Interviewer: The target is a bacterial NADPH-dependent 7-cyano-7-deazaguanine reductase, with this sequence: MLQFWPRSTRTITDRPRRSHSDMSTLETFPNPQPGRDYEIAIRCPEFTSVCPKTGLPDFGEIRITYVPDARCLELKSLKYYLIDFRNKGIFYEAVTNQILEDLVAACHPRRMTVVGDFSVRGGIATTVTATYPSAHPHRA

The starting nanobody, numbered sequentially along its chain, is: QVQLQESGGGLVQAGGSLRLSCAASGNPEDRSVLGWYRQAPGKEREFVAAILRDGTTFYADSVKGRFTISRDNAKNTVYLQMNSLKPEDTAVYYCASVRRDYWGQGTQVTVSS

Folding the sequences together gives this model.
Amino acid sequence: MLQFWPRSTRTITDRPRRSHSDMSTLETFPNPQPGRDYEIAIRCPEFTSVCPKTGLPDFGEIRITYVPDARCLELKSLKYYLIDFRNKGIFYEAVTNQILEDLVAACHPRRMTVVGDFSVRGGIATTVTATYPSAHPHRA
Amino acid sequence: QVQLQESGGGLVQAGGSLRLSCAASGNPEDRSVLGWYRQAPGKEREFVAAILRDGTTFYADSVKGRFTISRDNAKNTVYLQMNSLKPEDTAVYYCASVRRDYWGQGTQVTVSS
Repeated sequence: MLQFWPRSTRTITDRPRRSHSDMSTLETFPNPQPGRDYEIAIRCPEFTSVCPKTGLPDFGEIRITYVPDARCLELKSLKYYLIDFRNKGIFYEAVTNQILEDLVAACHPRRMTVVGDFSVRGGIATTVTATYPSAHPHRA
Repeated sequence: QVQLQESGGGLVQAGGSLRLSCAASGNPEDRSVLGWYRQAPGKEREFVAAILRDGTTFYADSVKGRFTISRDNAKNTVYLQMNSLKPEDTAVYYCASVRRDYWGQGTQVTVSS
């Protein structure tokens, strides 16, 4: 039986951008109370990505807290967007920041925090916090 | 907190099968990702399999095709079906709440040639 061999050992047509286009599209809906600041907290306790060094799964919880401006995140699209990370090799620091960037681009909130709370690996537990708007040199 | 009780370990001939069970009780948030790890004498504990609440599964390469993890959310139980067992599968098998770093007491699996 002839085996399938991909002949490309190296496929670097290297577009340094990660594959945003390979991710499920984030959807939004109009904020029903745009005249009021209120906080939405979303917990995603079954987040998984792939460790780039070992190829084994990385388990964690993604927590999203934001104050919507014109639009709110639609949760079904968010679910599929997060599921697409299950096959992506990405470090904790990169994935947490990527999620913040994508969610901010999708819903343009007044503010947002994304926390990645990852399981112990090798005796070390990591929590990554990414915040929008980001601090400028004159802010803490 | 979570309590984890493994059962189903024992002695089995190479090529045989064994099914491990783990009863998981306690805080539902501590049971979102359940899994199995194993440790042979003198070796590091290693990942075997994990299952999410939604049924998505993950396996170590050494057990793919031979082991199947499953869960029954109504019974709060996770299972590891081990087929085509080999002597190198001999180890203490631990049920784990992966996110909370909780472990059961372990169950011995011994595979004789």

Designer: All structures and binding effects here are computational predictions, with no experimental measurements behind them.

Interviewer: The first candidate is R99L. The binder's Arg99, in CDR3, rests against the target's Phe59 and Gly60, forms a salt bridge with Asp117, and hydrogen-bonds to Ser119 and the Asp117 backbone. Is the change likely to reinforce the interaction?

Designer: No, it likely undermines it severely, and no reliable binding pose emerges. Leucine is hydrophobic and has no charge or side-chain hydrogen-bond donors, so it presumably cannot replace those polar links. The starting design remains our template.

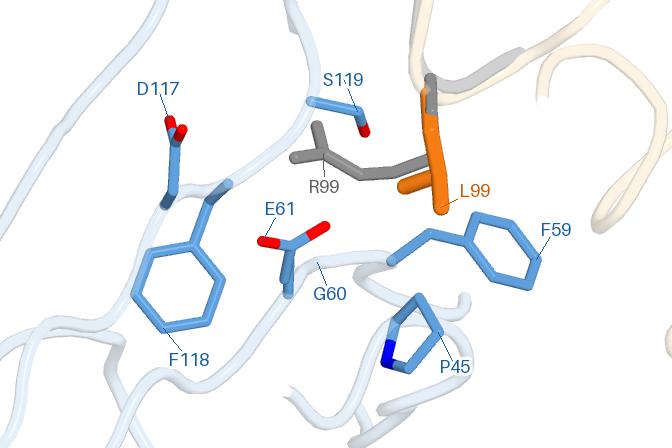
R99L beside the target's Phe59, Asp117 and Ser119, with the old side chain gray, the new one orange and target residues blue. Each close-up shows one of several predicted models, with close polar atoms joined by dashes; the text goes by what most predictions agree on, which may be fewer bonds.

Interviewer: R99I puts isoleucine into that same spot by the target's Asp117 and Ser119. Is this variant predicted to bind worse than the template?

Designer: Yes, far worse, again without a trustworthy pose. A differently branched hydrocarbon still offers the aspartate nothing, which suggests the problem is chemistry more than shape.

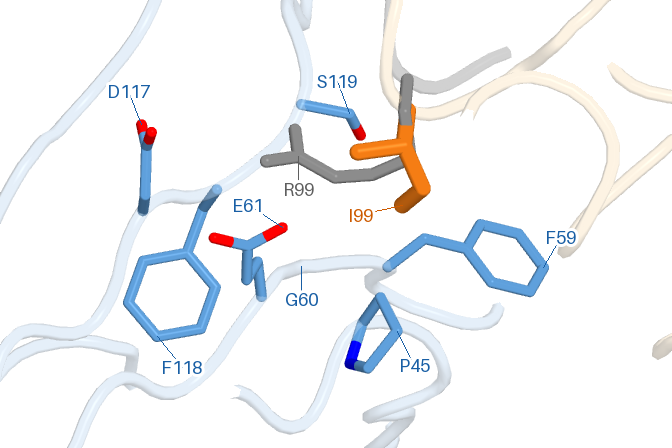
R99I near the target's Phe59, Asp117 and Ser119.

Interviewer: The binder's Arg53, in CDR2, lies against the target's Glu46 and hydrogen-bonds to it through its own backbone. Asp101, in CDR3, grazes the target's Val120. Suppose we introduce R53E+D101Y. What happens?

Designer: Binding would probably weaken, and the placement becomes uncertain. Glu53 might repel the target's Glu46, or the bulky tyrosine might fit badly; this pair cannot separate the two. We keep the template.

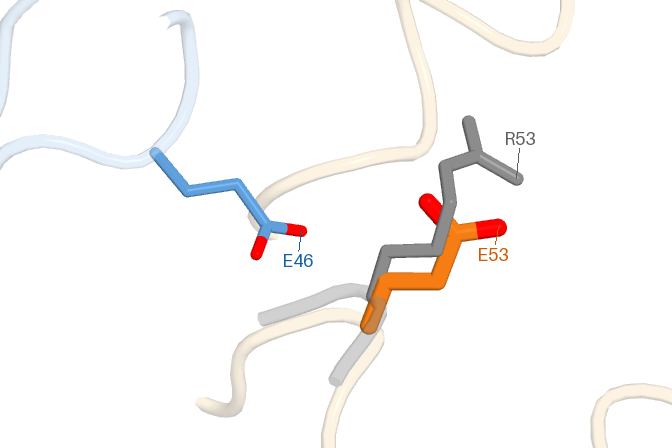
R53E with the target's Glu46.

Interviewer: L52M+D54S alters the binder's CDR2. Leu52 touches the target's Glu46 and Phe59, while Asp54 pairs with the target's Arg86 but sits near the negative Glu46. Which should bind more tightly, variant or template?

Designer: The variant is predicted to, and it becomes the template. The pose shifts: Met52 also reaches the target's Thr48, and Ser54 hydrogen-bonds to Glu46 through both backbone and side chain. The Arg86 salt bridge goes, as do the hydrogen bonds from the binder's Arg53 to Glu46 and Thr56 to Arg86. Replacing repulsion with hydrogen bonding may outweigh those losses, though neither change can take sole credit.

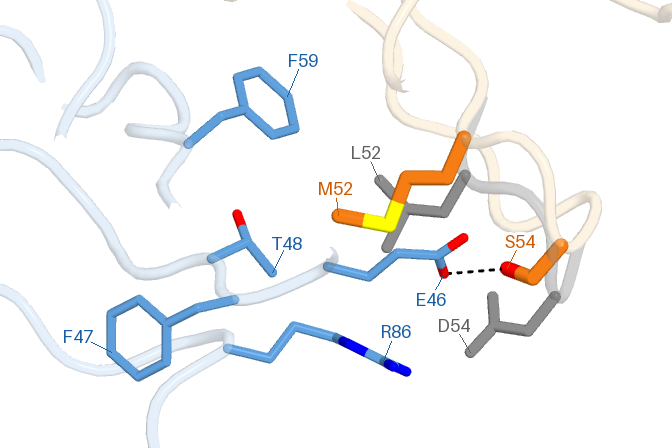
L52M+D54S among the target's Glu46, Thr48, Phe59 and Arg86.

Interviewer: Now S54A+F58Y. The binder's Ser54 makes those bonds to Glu46, and its Phe58, also in CDR2, sits against the target's Thr48, Pro57 and Phe59. Quick check on the prediction: gain, loss or wash?

Designer: A large predicted loss, with no dependable pose. One hydroxyl disappears beside an acid and another appears on a ring in mostly nonpolar surroundings. Either could be costly, and we carry neither forward.

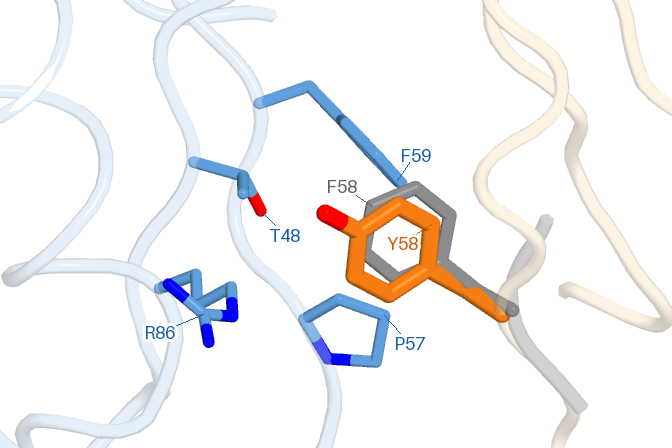
F58Y with the target's Thr48, Pro57, Phe59 and Arg86.

Interviewer: E29F+R99W replaces the binder's Glu29, in CDR1, which forms a salt bridge with the target's Arg43, and Arg99, the partner of the target's Asp117. My colleague expects poorer binding than the template's. Do the predictions agree?

Designer: Yes, they point to much poorer binding, and the binder has no convincing placement. Two charge pairs are removed at once, and aromatic bulk apparently cannot make up for them.

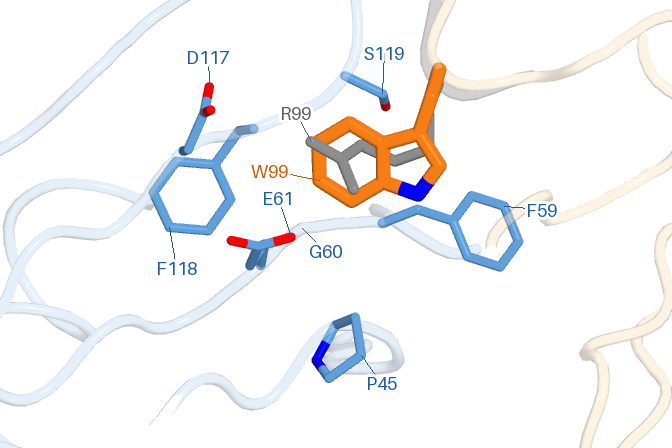
R99W near the target's Phe59, Asp117 and Ser119.

Interviewer: The binder's Ser32, in CDR1, has no consistent contact with the target. Is S32R likely to reinforce the interaction?

Designer: Yes, it likely does, and this is our new template. Arg32 lies against the target's Pro45 and Glu46. It also approaches the positive Arg43, but reaching new surface beside an acidic residue seems to be worth that repulsion.

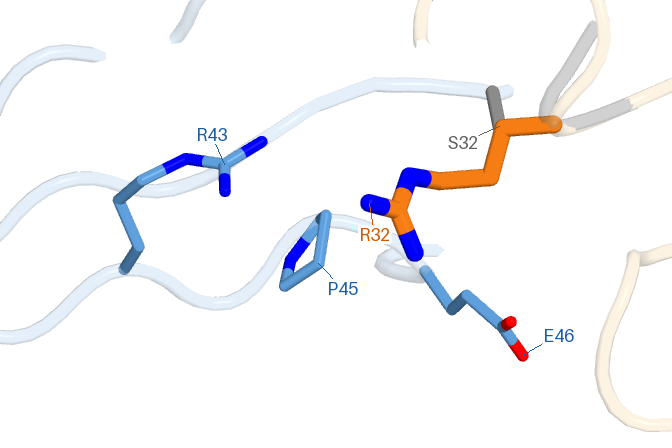
S32R by the target's Arg43, Pro45 and Glu46, with the old binder laid onto the new pose.

Interviewer: In this template, the binder's Asp101 rests on the target's Val120. Is the D101S variant expected to bind worse?

Designer: No, the prediction is about equal. Ser101 keeps that contact and adds a hydrogen bond to the Val120 backbone. The acid seems dispensable, yet the extra bond brings no clear benefit, so Asp101 stays.

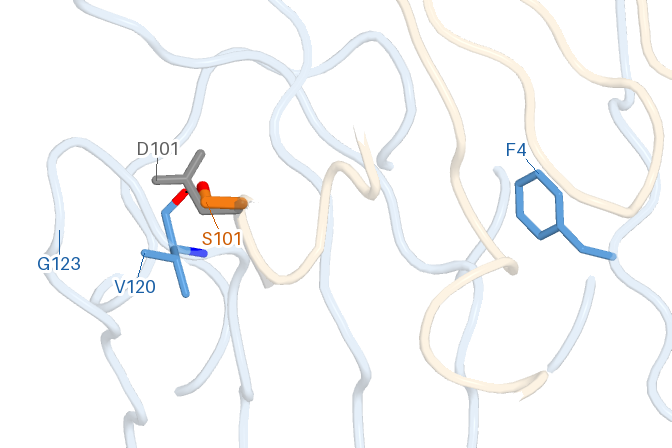
D101S near the target's Val120 and Gly123.

Interviewer: The binder's Val33, in CDR1, touches the target's Phe59. Arg99 keeps its links to Asp117 and Ser119, and now bonds backbone to backbone with the target's Val120. Suppose we make V33L+R99S?

Designer: Binding would probably weaken sharply, and no credible pose results. Serine is polar, but likely too short to stand in for arginine, and it has no charge. Since other replacements of Arg99 do this much damage alone, we learn little about Leu33.

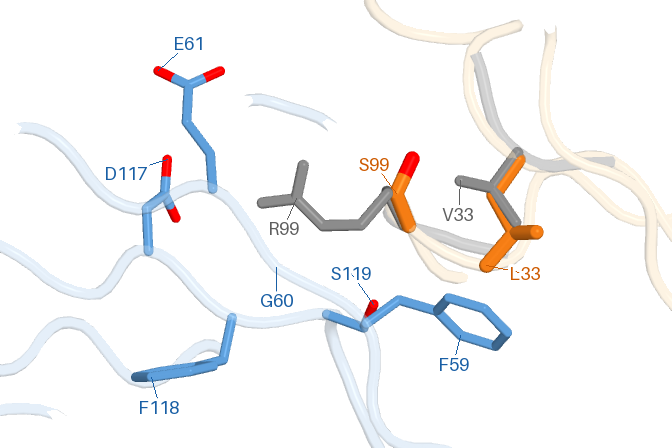
V33L+R99S near the target's Phe59, Asp117 and Ser119, with the variant laid onto the earlier design's pose.

Interviewer: Take S54A by itself, where the binder's serine hydrogen-bonds to the target's Glu46 through backbone and hydroxyl. Which is predicted to bind more tightly, variant or template?

Designer: Neither; they look equivalent, so Ser54 stays. Alanine retains the backbone bond, suggesting that the hydroxyl contributes little. That casts suspicion on F58Y in the earlier pairing, although the template then lacked Arg32.

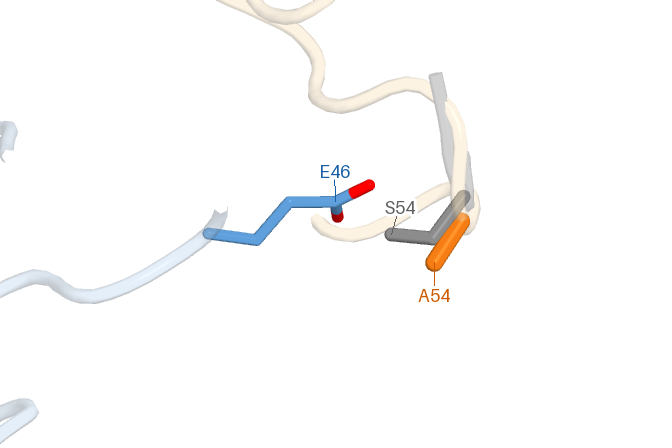
S54A with the target's Glu46.

Interviewer: Next is E29D+R99T. The binder's Glu29 pairs with the target's Arg43 while lying near its Glu61, and Arg99 engages Asp117 and Ser119. Gain, loss or wash?

Designer: A heavy predicted loss, with the pose unresolved. Threonine lacks arginine's reach and charge, which could account for it all. Whether the shorter Asp29 could still pair with Arg43 remains open.

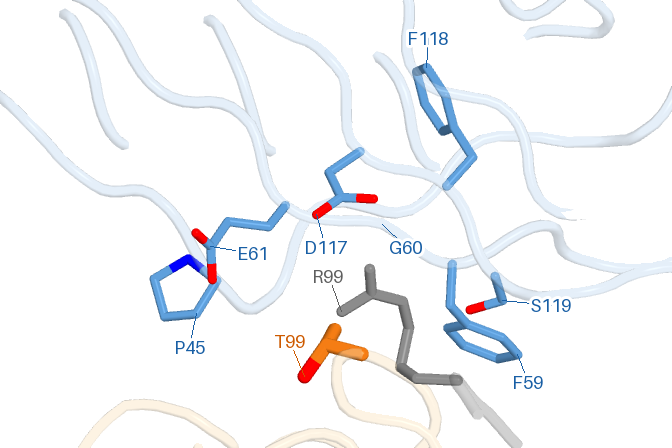
R99T near the target's Phe59, Asp117 and Ser119.

Interviewer: R99N+R100K changes that same arginine and its CDR3 neighbour, Arg100, which only brushes the target's Asp117 and Val120. My colleague thinks this variant would bind more poorly. What is your view?

Designer: The prediction supports your colleague, so the template stands. The pose shifts, leaving Asn99 in faint contact with the target's Ser119 and Val120, and Lys100 with Val120. The binder's Arg32 gains a hydrogen bond to the Pro45 backbone, but that apparently cannot offset the missing Arg99 network.

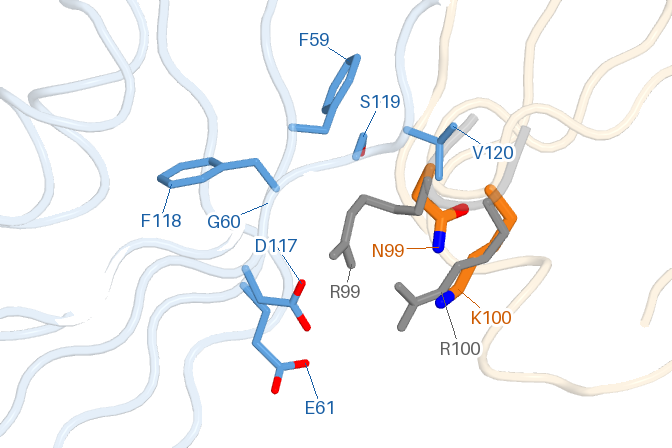
R99N+R100K by the target's Asp117, Ser119 and Val120.

Interviewer: The binder's Arg32 covers the target's Pro45 and Glu46, close to Arg43, and Val98, in CDR3, touches the target's Phe59. Is R32D+V98L likely to reinforce the interaction?

Designer: No, it likely undermines it, and we keep neither change. Asp32 only skims Arg43 and Pro45. Leu98 still meets Phe59 and adds a backbone hydrogen bond to Ser119, but the binder's Arg99 loses its bond to that serine. The binder's Glu29 also loses its salt bridge with Arg43 and is no longer close to Glu61. A short acid may suit the Glu46 neighbourhood poorly, though the larger leucine could also be disturbing the fit.

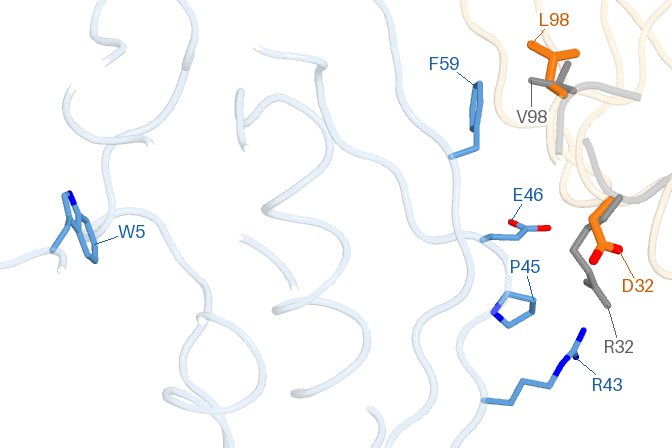
R32D+V98L with the target's Arg43, Pro45, Glu46 and Phe59.

Interviewer: Consider R31I+M52L. The binder's Arg31, in CDR1, makes no stable target contact, and Met52 touches the target's Glu46, Thr48 and Phe59. Is this variant predicted to bind worse?

Designer: No, better, and it becomes the template. Ile31 makes no stable contact either, while the restored Leu52 touches Glu46 and Phe59 but not Thr48. Elsewhere, the binder's Arg53 regains its backbone bond to Glu46, and Phe58 reaches the target's Arg86. CDR2 may be seated better, but the changed residues' own contacts don't explain the gain or show which is responsible.

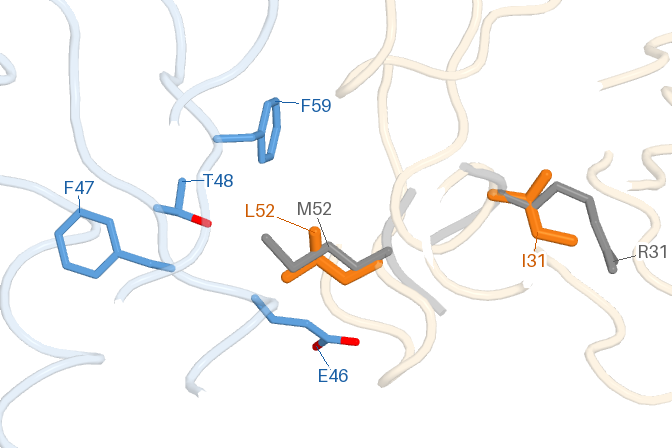
R31I+M52L, with the target's Glu46, Thr48 and Phe59.

Interviewer: Suppose we introduce S54G, where the binder's serine still makes both kinds of hydrogen bond to the target's Glu46. What happens?

Designer: Binding would probably weaken, so Ser54 stays. Glycine keeps its backbone bond, but the binder's Arg53 loses its bond to Glu46 and Phe58 loses touch with Arg86. Since alanine is tolerated in the preceding template, I suspect extra loop flexibility matters more than the missing hydroxyl.

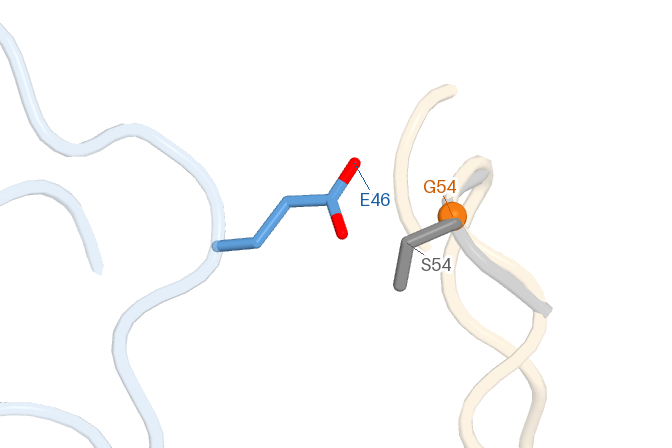
S54G with the target's Glu46.

Interviewer: E29F, on its own, replaces the binder's glutamate that pairs with the target's Arg43 near Glu61. Which should bind more tightly, variant or template?

Designer: The template, by a wide predicted margin. Phe29 does lie against Arg43, but the salt bridge is gone. That charge pair appears to be worth much more than a ring contact, even with the negative Glu61 nearby.

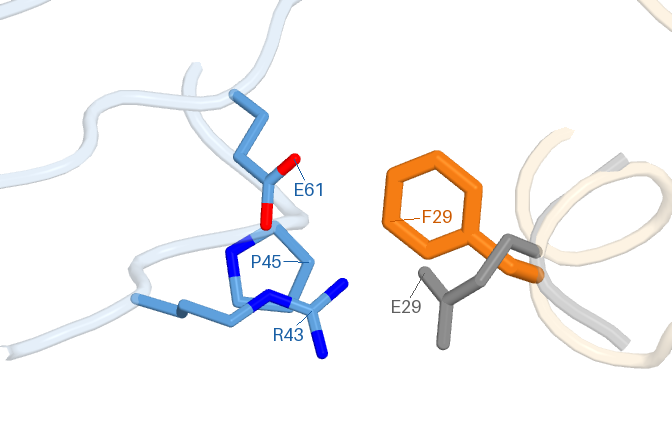
E29F among the target's Arg43, Pro45 and Glu61.

Interviewer: The binder's Arg32 now forms a salt bridge with the target's Glu46, as well as lying against it and Pro45 near Arg43. For R32T, is it gain, loss or wash?

Designer: A predicted loss. Thr32 touches only Glu46, giving up both the salt bridge and Pro45. Together with the serine and aspartate versions, this suggests that the position rewards length and positive charge.

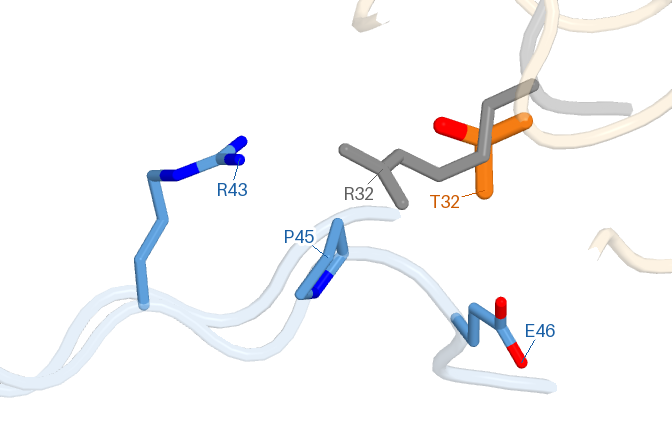
R32T by the target's Arg43, Pro45 and Glu46.

Interviewer: Which design comes out best overall?

Designer: The template carrying R31I+S32R+D54S relative to the start. It is predicted to bind far better than the starting nanobody, with moderate confidence in the modelled interface. Its sequence is: QVQLQESGGGLVQAGGSLRLSCAASGNPEDIRVLGWYRQAPGKEREFVAAILRSGTTFYADSVKGRFTISRDNAKNTVYLQMNSLKPEDTAVYYCASVRRDYWGQGTQVTVSS

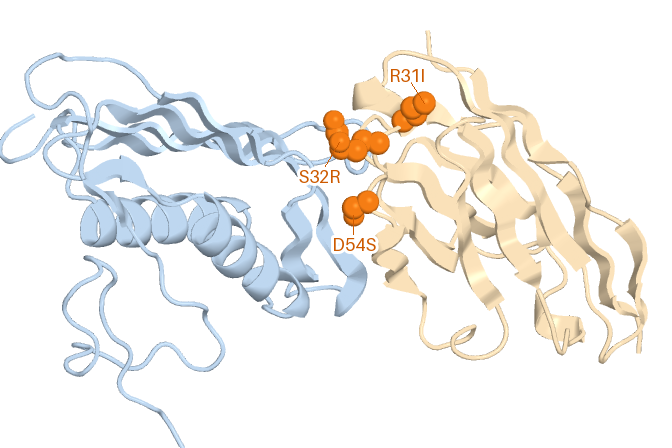
The whole final complex, with the target pale blue, the binder pale orange and side chains that differ from the start as orange spheres.

Interviewer: So what does this target want from a binder?

Designer: The predictions favor charged partners around a hydrophobic centre. They call for arginine at binder position 99, reaching the target's Asp117 and Ser119; every candidate replacing it does worse. They also favor glutamate at 29 for the target's Arg43, and arginine at 32 for Pro45 and Glu46.

In the modelled centre, the binder's Val33, Ala50, Leu52, Phe58 and Val98 gather around the target's Phe59, while its framework Phe47 meets Leu56 and Pro57. Those preferences are less certain, because none of these positions is changed alone. Beside the target's Glu46, the predictions favor backbone hydrogen bonds from binder positions 53 and 54, with a small neutral residue, serine or alanine, at 54. Position 101 accepts aspartate or serine.

They argue against giving up the charge at 29 or 99, short side chains at 32, and glycine at 54. More tentatively, they discourage tyrosine at 58 and acidic binder residues next to the target's Glu46.